Fitting a nanobody to the strands of LppO

Exposed strands pose a mixed chemical problem: their side chains offer patches of nonpolar surface, while their polar groups need new hydrogen-bond partners once water is displaced. This site on LppO, a putative lipoprotein of Mycobacterium tuberculosis, sets methionine and valine among threonines and histidines. None of the binders here has been made or tested, and all structures and binding effects are predictions.

Target sequence: CSAHSGPGSPPSAPSAPAAATVMVEGHTHTISGVVECRTSPAVRTATPSESGTQTTRVNAHDDSASVTLSLSDSTPPDVNGFGISLKIGSVDYQMPYQPVQSPTQVEATRQGKSYTLTGTGHAVIPGQTGMRELPFGVHVTCP

Starting nanobody: EVQLVESGGGLVQPGRSLTLSCAASGFTVSNYPLGWYRQAPGKQRELVAAIFDELINYADSVKGRFTISRDNAKNSIYLQMNSLRPEDTALYYCARGSSSGTGGGPTVWGQGTQVTVSS

Predicted complex (target, then binder):
Amino acid sequence: CSAHSGPGSPPSAPSAPAAATVMVEGHTHTISGVVECRTSPAVRTATPSESGTQTTRVNAHDDSASVTLSLSDSTPPDVNGFGISLKIGSVDYQMPYQPVQSPTQVEATRQGKSYTLTGTGHAVIPGQTGMRELPFGVHVTCP
Amino acid sequence: EVQLVESGGGLVQPGRSLTLSCAASGFTVSNYPLGWYRQAPGKQRELVAAIFDELINYADSVKGRFTISRDNAKNSIYLQMNSLRPEDTALYYCARGSSSGTGGGPTVWGQGTQVTVSS
Repeated sequence: CSAHSGPGSPPSAPSAPAAATVMVEGHTHTISGVVECRTSPAVRTATPSESGTQTTRVNAHDDSASVTLSLSDSTPPDVNGFGISLKIGSVDYQMPYQPVQSPTQVEATRQGKSYTLTGTGHAVIPGQTGMRELPFGVHVTCP
Repeated sequence: EVQLVESGGGLVQPGRSLTLSCAASGFTVSNYPLGWYRQAPGKQRELVAAIFDELINYADSVKGRFTISRDNAKNSIYLQMNSLRPEDTALYYCARGSSSGTGGGPTVWGQGTQVTVSS
């Protein structure tokens, strides 16, 4: 396992350690738990359906946050579905696992073993009826 | 001592651009979540844009018009504001969150810089 140590990105940088960071509406948390990434054939009958040939399923959680992702093997990756919870201090944002509704709602990029997602998600806020649409980001590096 | 000092505010006409700067001291910007927040008269403070590592959030009202950036060599963050509208009139604050990944939102605030968009 290598740390960031060299000059710039054009030479092959060492692989970053496995980690997952979530940001919802500017509230940020780096998950202390193990990042699990499993790649297997796409399942068309999954909910939501998985596109492409292979799907990488990402899970990470700790006491404050959880992230669940379904990512295709395309370039750039399709986001089949995502779920995010972030309960930290006075905020409690819950984005139940949900499909991506349009191509521009959530965008993902992949570099090596890392994925970066940006988009909006439908969040449930305790004590309120209905859902809010909130900005989120996820950066995850698979083992 | 941890400090955040905003600059670059002013009075501009609608449709014009401004760049806000936030110079940080007492900590390294790359180690912390940082962001721009604004408070208009009679309204609550709201997120404009936030950055940590590769992650960026934008408020829906500014997407496509504003860009947050970080310059690690100058230990600063910036907000490029294009296509300014009267509803962007507000006191803009730079703010920093926790480096530990706990605690959620901002814990350190600058004193703010005024942006006024008016004919």

Initially, the binder's CDR2 loop covers target Thr21, Met23 and the stretch from Pro135 to His139, while CDR1 meets target Thr28 and CDR3 reaches target His29. Every mutation is in the binder, and each mutant is compared with the parent sequence, the best design so far.

Problem: What does Gly97Ile + Gly101Asn + Gly105Thr do in CDR3?

Solution: Predicted affinity is about unchanged, so the parent sequence stays. Binder Ile97 gains contact with target Gly26, but Asn101 only grazes target His29, to which the glycine backbone hydrogen-bonds. Gains and losses may cancel.

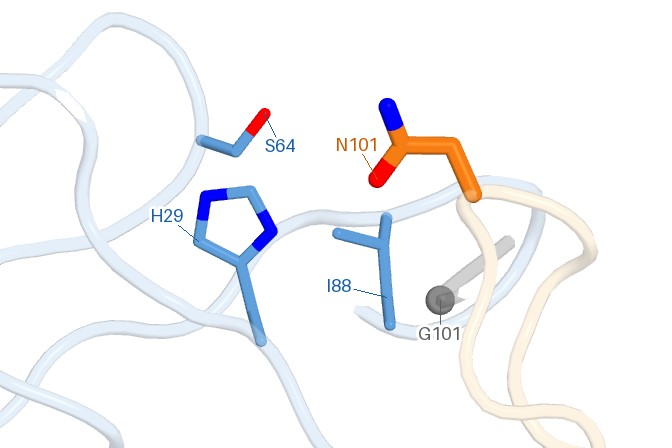
Gly101Asn near target His29, Ser64 and Ile88, with the old residue gray, the new orange and the target blue. Here and below, any dashes link polar atoms that lie close in one sampled model; a bond that most other predictions lack is treated as absent in the text.

Problem: How does Ile51Ser + Ile56Leu + Asn57Ser fare in CDR2?

Solution: It ranks far lower, with no reliable pose. In the parent sequence, Asn57 lies against target Met23 and hydrogen-bonds to the backbone of target Glu25 and Gly26. Serine may be too short for this, though the other mutations could contribute.

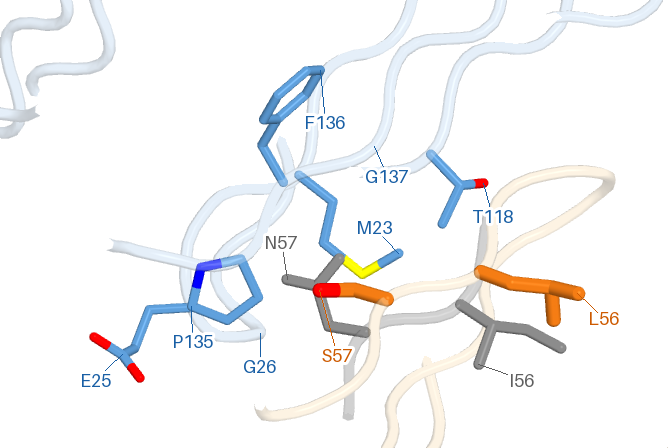
Asn57Ser + Ile56Leu with target Met23, Glu25, Gly26 and Thr118.

Problem: What follows from enlarging one CDR2 side chain, Ala50Val?

Solution: Predicted affinity falls sharply. Valine still touches target Met23, but binder Phe52 loses target Thr28, and binder Leu55 loses target Thr21 and His139. The extra bulk probably displaces the loop.

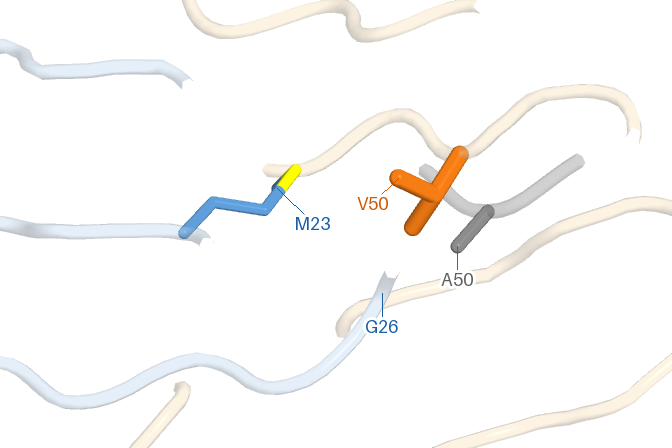
Ala50Val with target Met23 and Gly26.

Problem: Does the hydroxyl added by Phe52Tyr matter in CDR2?

Solution: Yes, the mutant is predicted to bind more weakly. Either ring rests on target Thr21 and Thr28, but binder Pro33 loses target Thr28, and binder Asn57 loses target Pro135. Other contacts form, so the cause is uncertain.

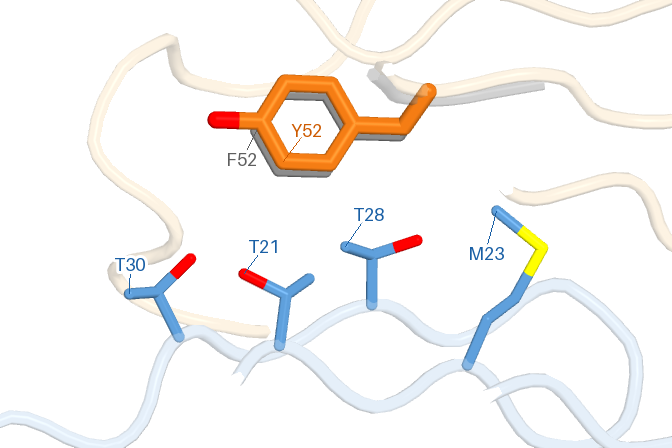
Phe52Tyr with target Thr21, Met23, Thr28 and Thr30.

Problem: What about Glu54Tyr + Leu55Tyr + Gly104Ser, across CDR2 and CDR3?

Solution: This set is predicted to impair binding greatly, and its placement is uncertain. The original Leu55 nestles among target Thr21, Met23, Val138 and His139, where a broad ring may not fit.

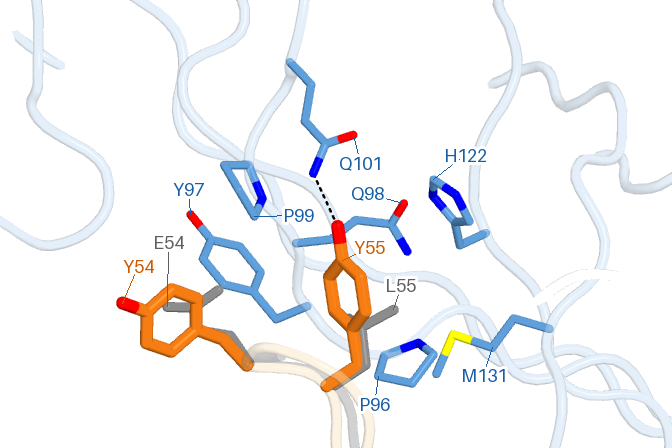
Leu55Tyr + Glu54Tyr with target Tyr97, Gln98 and His122, the old binder overlaid on the new pose.

Problem: How does Pro33Leu + Phe52Asp + Asn57Tyr compare, in CDR1 and CDR2?

Solution: It ranks much lower and has no dependable pose. The parent sequence uses Pro33 and Phe52 to cover target Thr28. Burying a charge in place of the ring is plausibly costly, but that effect is not isolated.

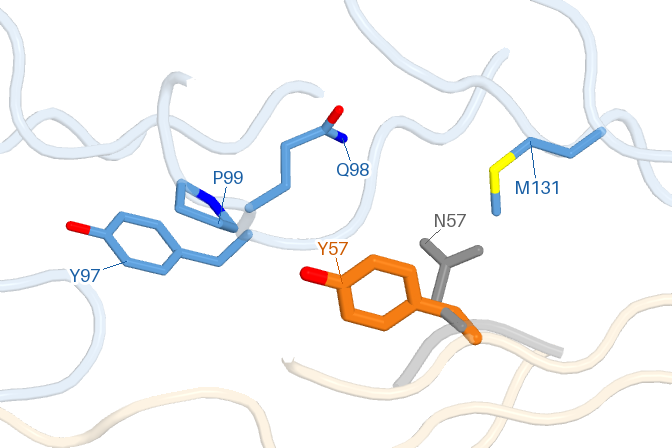
Asn57Tyr with target Tyr97, Gln98 and Met131, the old binder overlaid on the new pose.

Problem: What happens with the more hydrophobic Asn57Met + Thr102Val + Gly104Phe?

Solution: Predicted affinity falls steeply, and the binder cannot be placed with confidence. Methionine cannot reproduce asparagine's hydrogen bonds, and phenylalanine adds bulk where CDR3 skims target His27 and Ile88. Either might contribute.

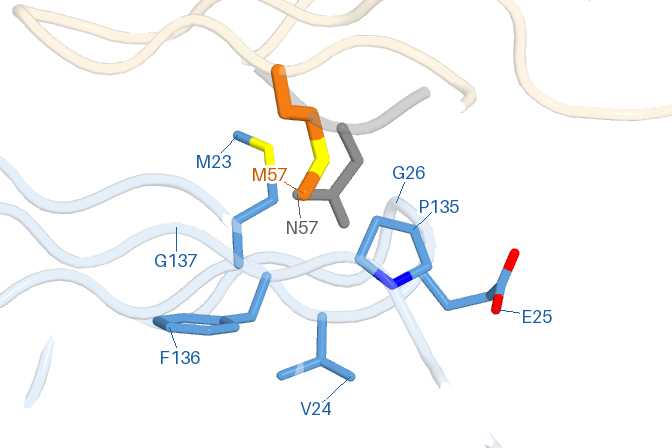
Asn57Met with target Met23, Glu25, Gly26 and Pro135.

Problem: What is the effect of Gly105His in CDR3?

Solution: It is predicted to bind slightly more tightly and becomes the parent sequence. Glycine hardly reaches target His27, whereas histidine lies against His27 and Val91 and hydrogen-bonds to Ser90 of the target. A polar ring seems to suit this mixed patch.

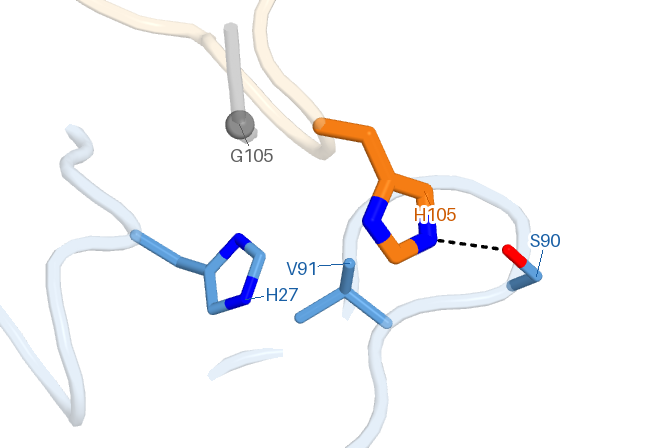
Gly105His with target His27, Ser90 and Val91.

Problem: How does Ser98Pro + Ser99Thr + Gly101Asn fare in the same loop?

Solution: Predicted affinity rises, and all three mutations carry forward. Neither serine holds a steady contact, but Pro98 meets target Gly26 and His27 and forms a backbone hydrogen bond with target Thr28, which binder Thr99 also touches. Binder Asn101 has no lasting partner, and binder His105 loses its contacts. Proline may stiffen the loop in a useful shape.

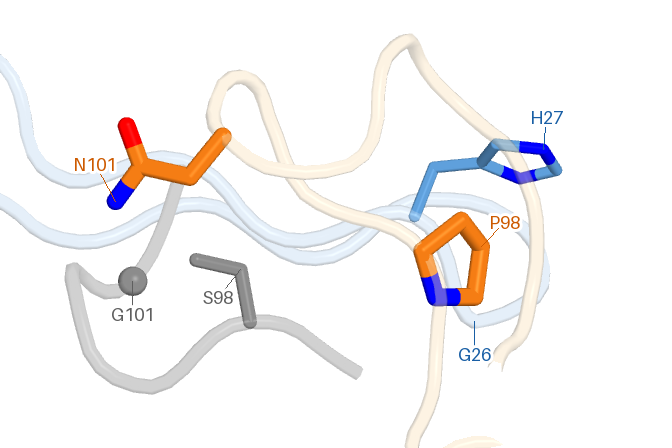
Ser98Pro + Gly101Asn with target Gly26 and His27, the old binder overlaid on the new pose.

Problem: What does Pro33Asn + Phe52Val + Ile56Tyr do in CDR1 and CDR2?

Solution: The mutant ranks far lower, without a trustworthy pose. Removing the Pro33 and Phe52 rings may uncover target Thr21 and Thr28, although the bulkier residue at binder position 56 could also interfere.

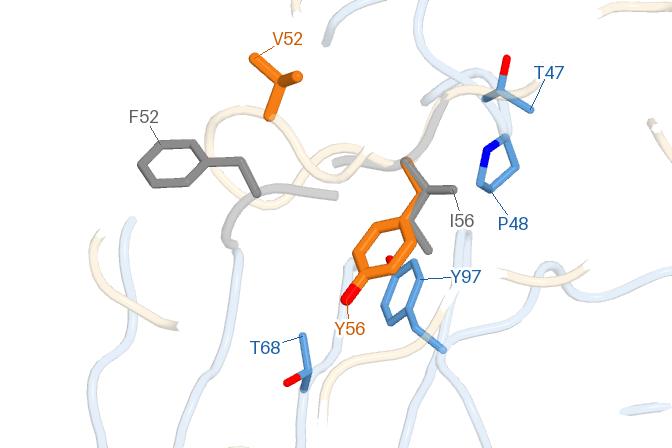
Ile56Tyr + Phe52Val with target Thr47, Pro48 and Tyr97, the old binder overlaid on the new pose.

Problem: Where does Pro33Ser + Leu55Ile + Asn57Ile rank?

Solution: It ranks far lower. Both isoleucines sit against target Met23, but Ser33 only brushes target Thr28, where proline makes firm contact. Binder Pro98 also loses its hold on the target. Losing the CDR1 ring is a plausible cause.

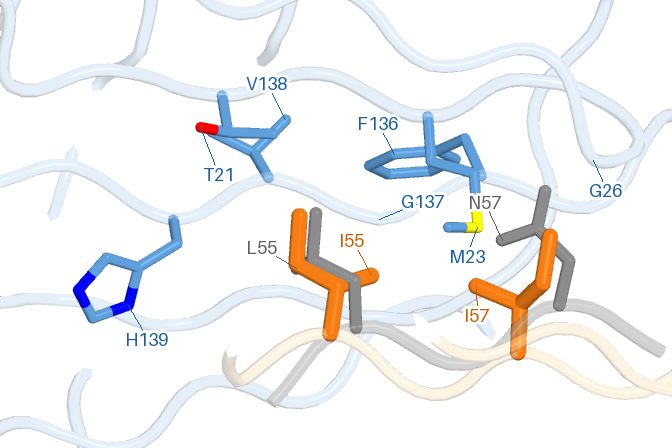
Leu55Ile + Asn57Ile with target Thr21, Met23, Phe136 and His139.

Problem: What comes of the smaller side chains in Pro33Ala + Pro98Ala + Thr99Ser?

Solution: The mutant is predicted to bind much more weakly. Ala33 still touches target Thr28, but binder positions 98 and 99 release the target stretch from Gly26 to Thr28, perhaps because CDR3 becomes more flexible.

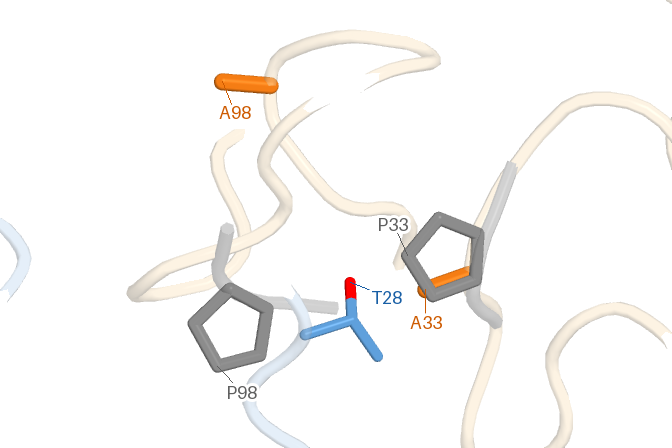
Pro98Ala + Pro33Ala with target Thr28, the old binder overlaid on the new pose.

Problem: How does Phe52Tyr + Asn57Ile + Gly104Asp compare?

Solution: It ranks about level, and the parent sequence stays. Ile57 gives up asparagine's hydrogen bonds but adds contact with target Thr118 and Phe136. Binder Tyr52 reaches target Met23 as binder Ala50 loses it, and binder Asp104 meets target Gly89. The exchanges appear to balance.

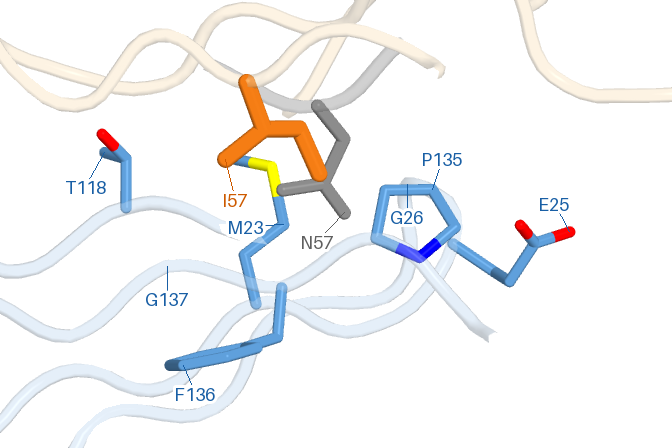
Asn57Ile with target Met23, Thr118, Pro135 and Phe136.

Problem: What happens with Leu55Ile + Asn57Ile + His105Thr?

Solution: The set is predicted to improve binding slightly and is carried forward. Ile55 adds target His139 to leucine's contacts, Ile57 trades hydrogen bonds for packing against target Glu25 and Phe136, and Thr105 meets target His27 where histidine sits idle. Binder Pro98 disengages, while binder Ser100 hydrogen-bonds to target Thr30. The same isoleucines rank far lower alongside Pro33Ser, so the difference lies in keeping Pro33, gaining Thr105, or both.

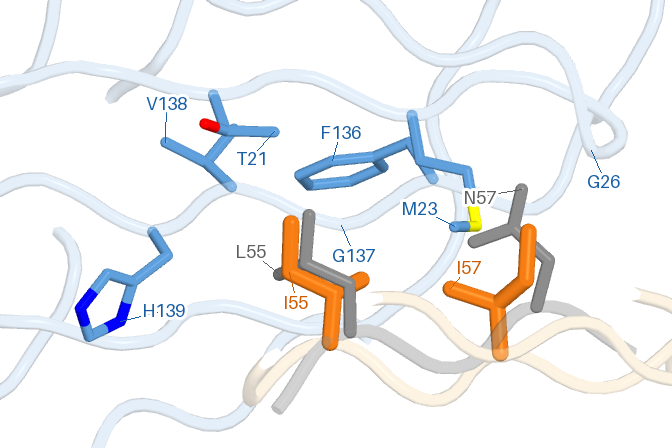
Leu55Ile + Asn57Ile with target Met23, Phe136, Val138 and His139.

Problem: What is the effect of Phe52Tyr + Gly104Asp + Pro106Asp?

Solution: Predicted affinity falls slightly. Tyr52 adds contact with target Met23, but Asp104 loses glycine's backbone hydrogen bond to target His27, and Asp106 finds no partner. Binder Pro98 re-engages as binder Ser100 releases target Thr30, which may explain the small net change.

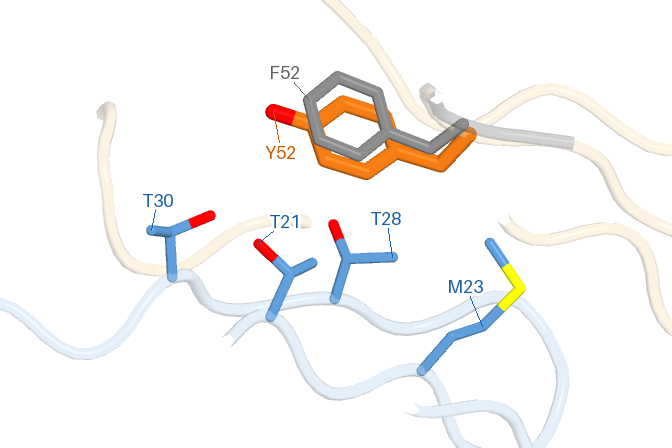
Phe52Tyr with target Thr21, Met23, Thr28 and Thr30.

Problem: How does Ile57Phe + Asn101Tyr + Gly103Val fare?

Solution: It is predicted to bind far more weakly, with no credible pose. In the parent sequence, Ile57 fits against target Met23 and Pro135, and the Asn101 backbone bonds to target His29. All three replacements are larger, so crowding is possible.

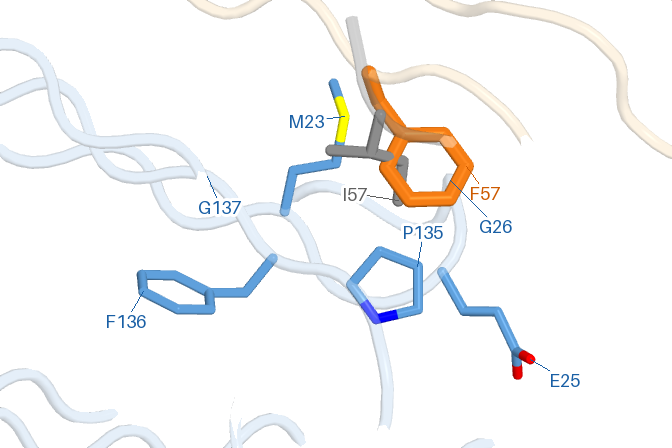
Ile57Phe with target Met23, Glu25, Pro135 and Phe136.

The best design overall carries Leu55Ile + Asn57Ile + Ser98Pro + Ser99Thr + Gly101Asn + Gly105Thr. It ranks far higher than the start, and its interface is confidently predicted.

Final sequence: EVQLVESGGGLVQPGRSLTLSCAASGFTVSNYPLGWYRQAPGKQRELVAAIFDEIIIYADSVKGRFTISRDNAKNSIYLQMNSLRPEDTALYYCARGPTSNTGGTPTVWGQGTQVTVSS

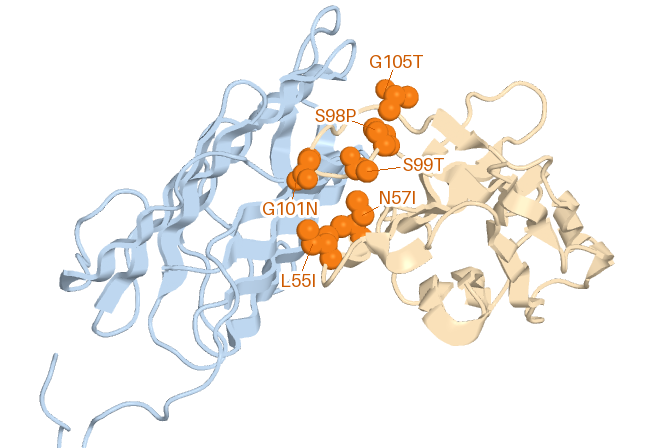
The final complex, with the target pale blue, the binder pale orange and the mutated side chains as orange spheres.

The predictions favor a closely fitted, nonpolar CDR2 over target Met23 and its neighbors: small alanine at binder position 50, leucine or isoleucine at 55, and isoleucine or hydrogen-bonding asparagine at 57. They also favor keeping binder Pro33 and Phe52 against target Thr28. In CDR3, Pro98 and Thr99 arrive with a predicted gain, but the final contacts come from binder Ser100, the backbones of Asn101 and Gly104, and Thr105, along target His27, His29 and Thr30.

The clearest substitutions to avoid are valine at binder position 50 and, less severely, tyrosine at 52, since each ranks lower alone. Replacing Pro33 or placing aromatic rings at 55 or 57 always accompanies a large predicted loss, though only combined mutations support that warning.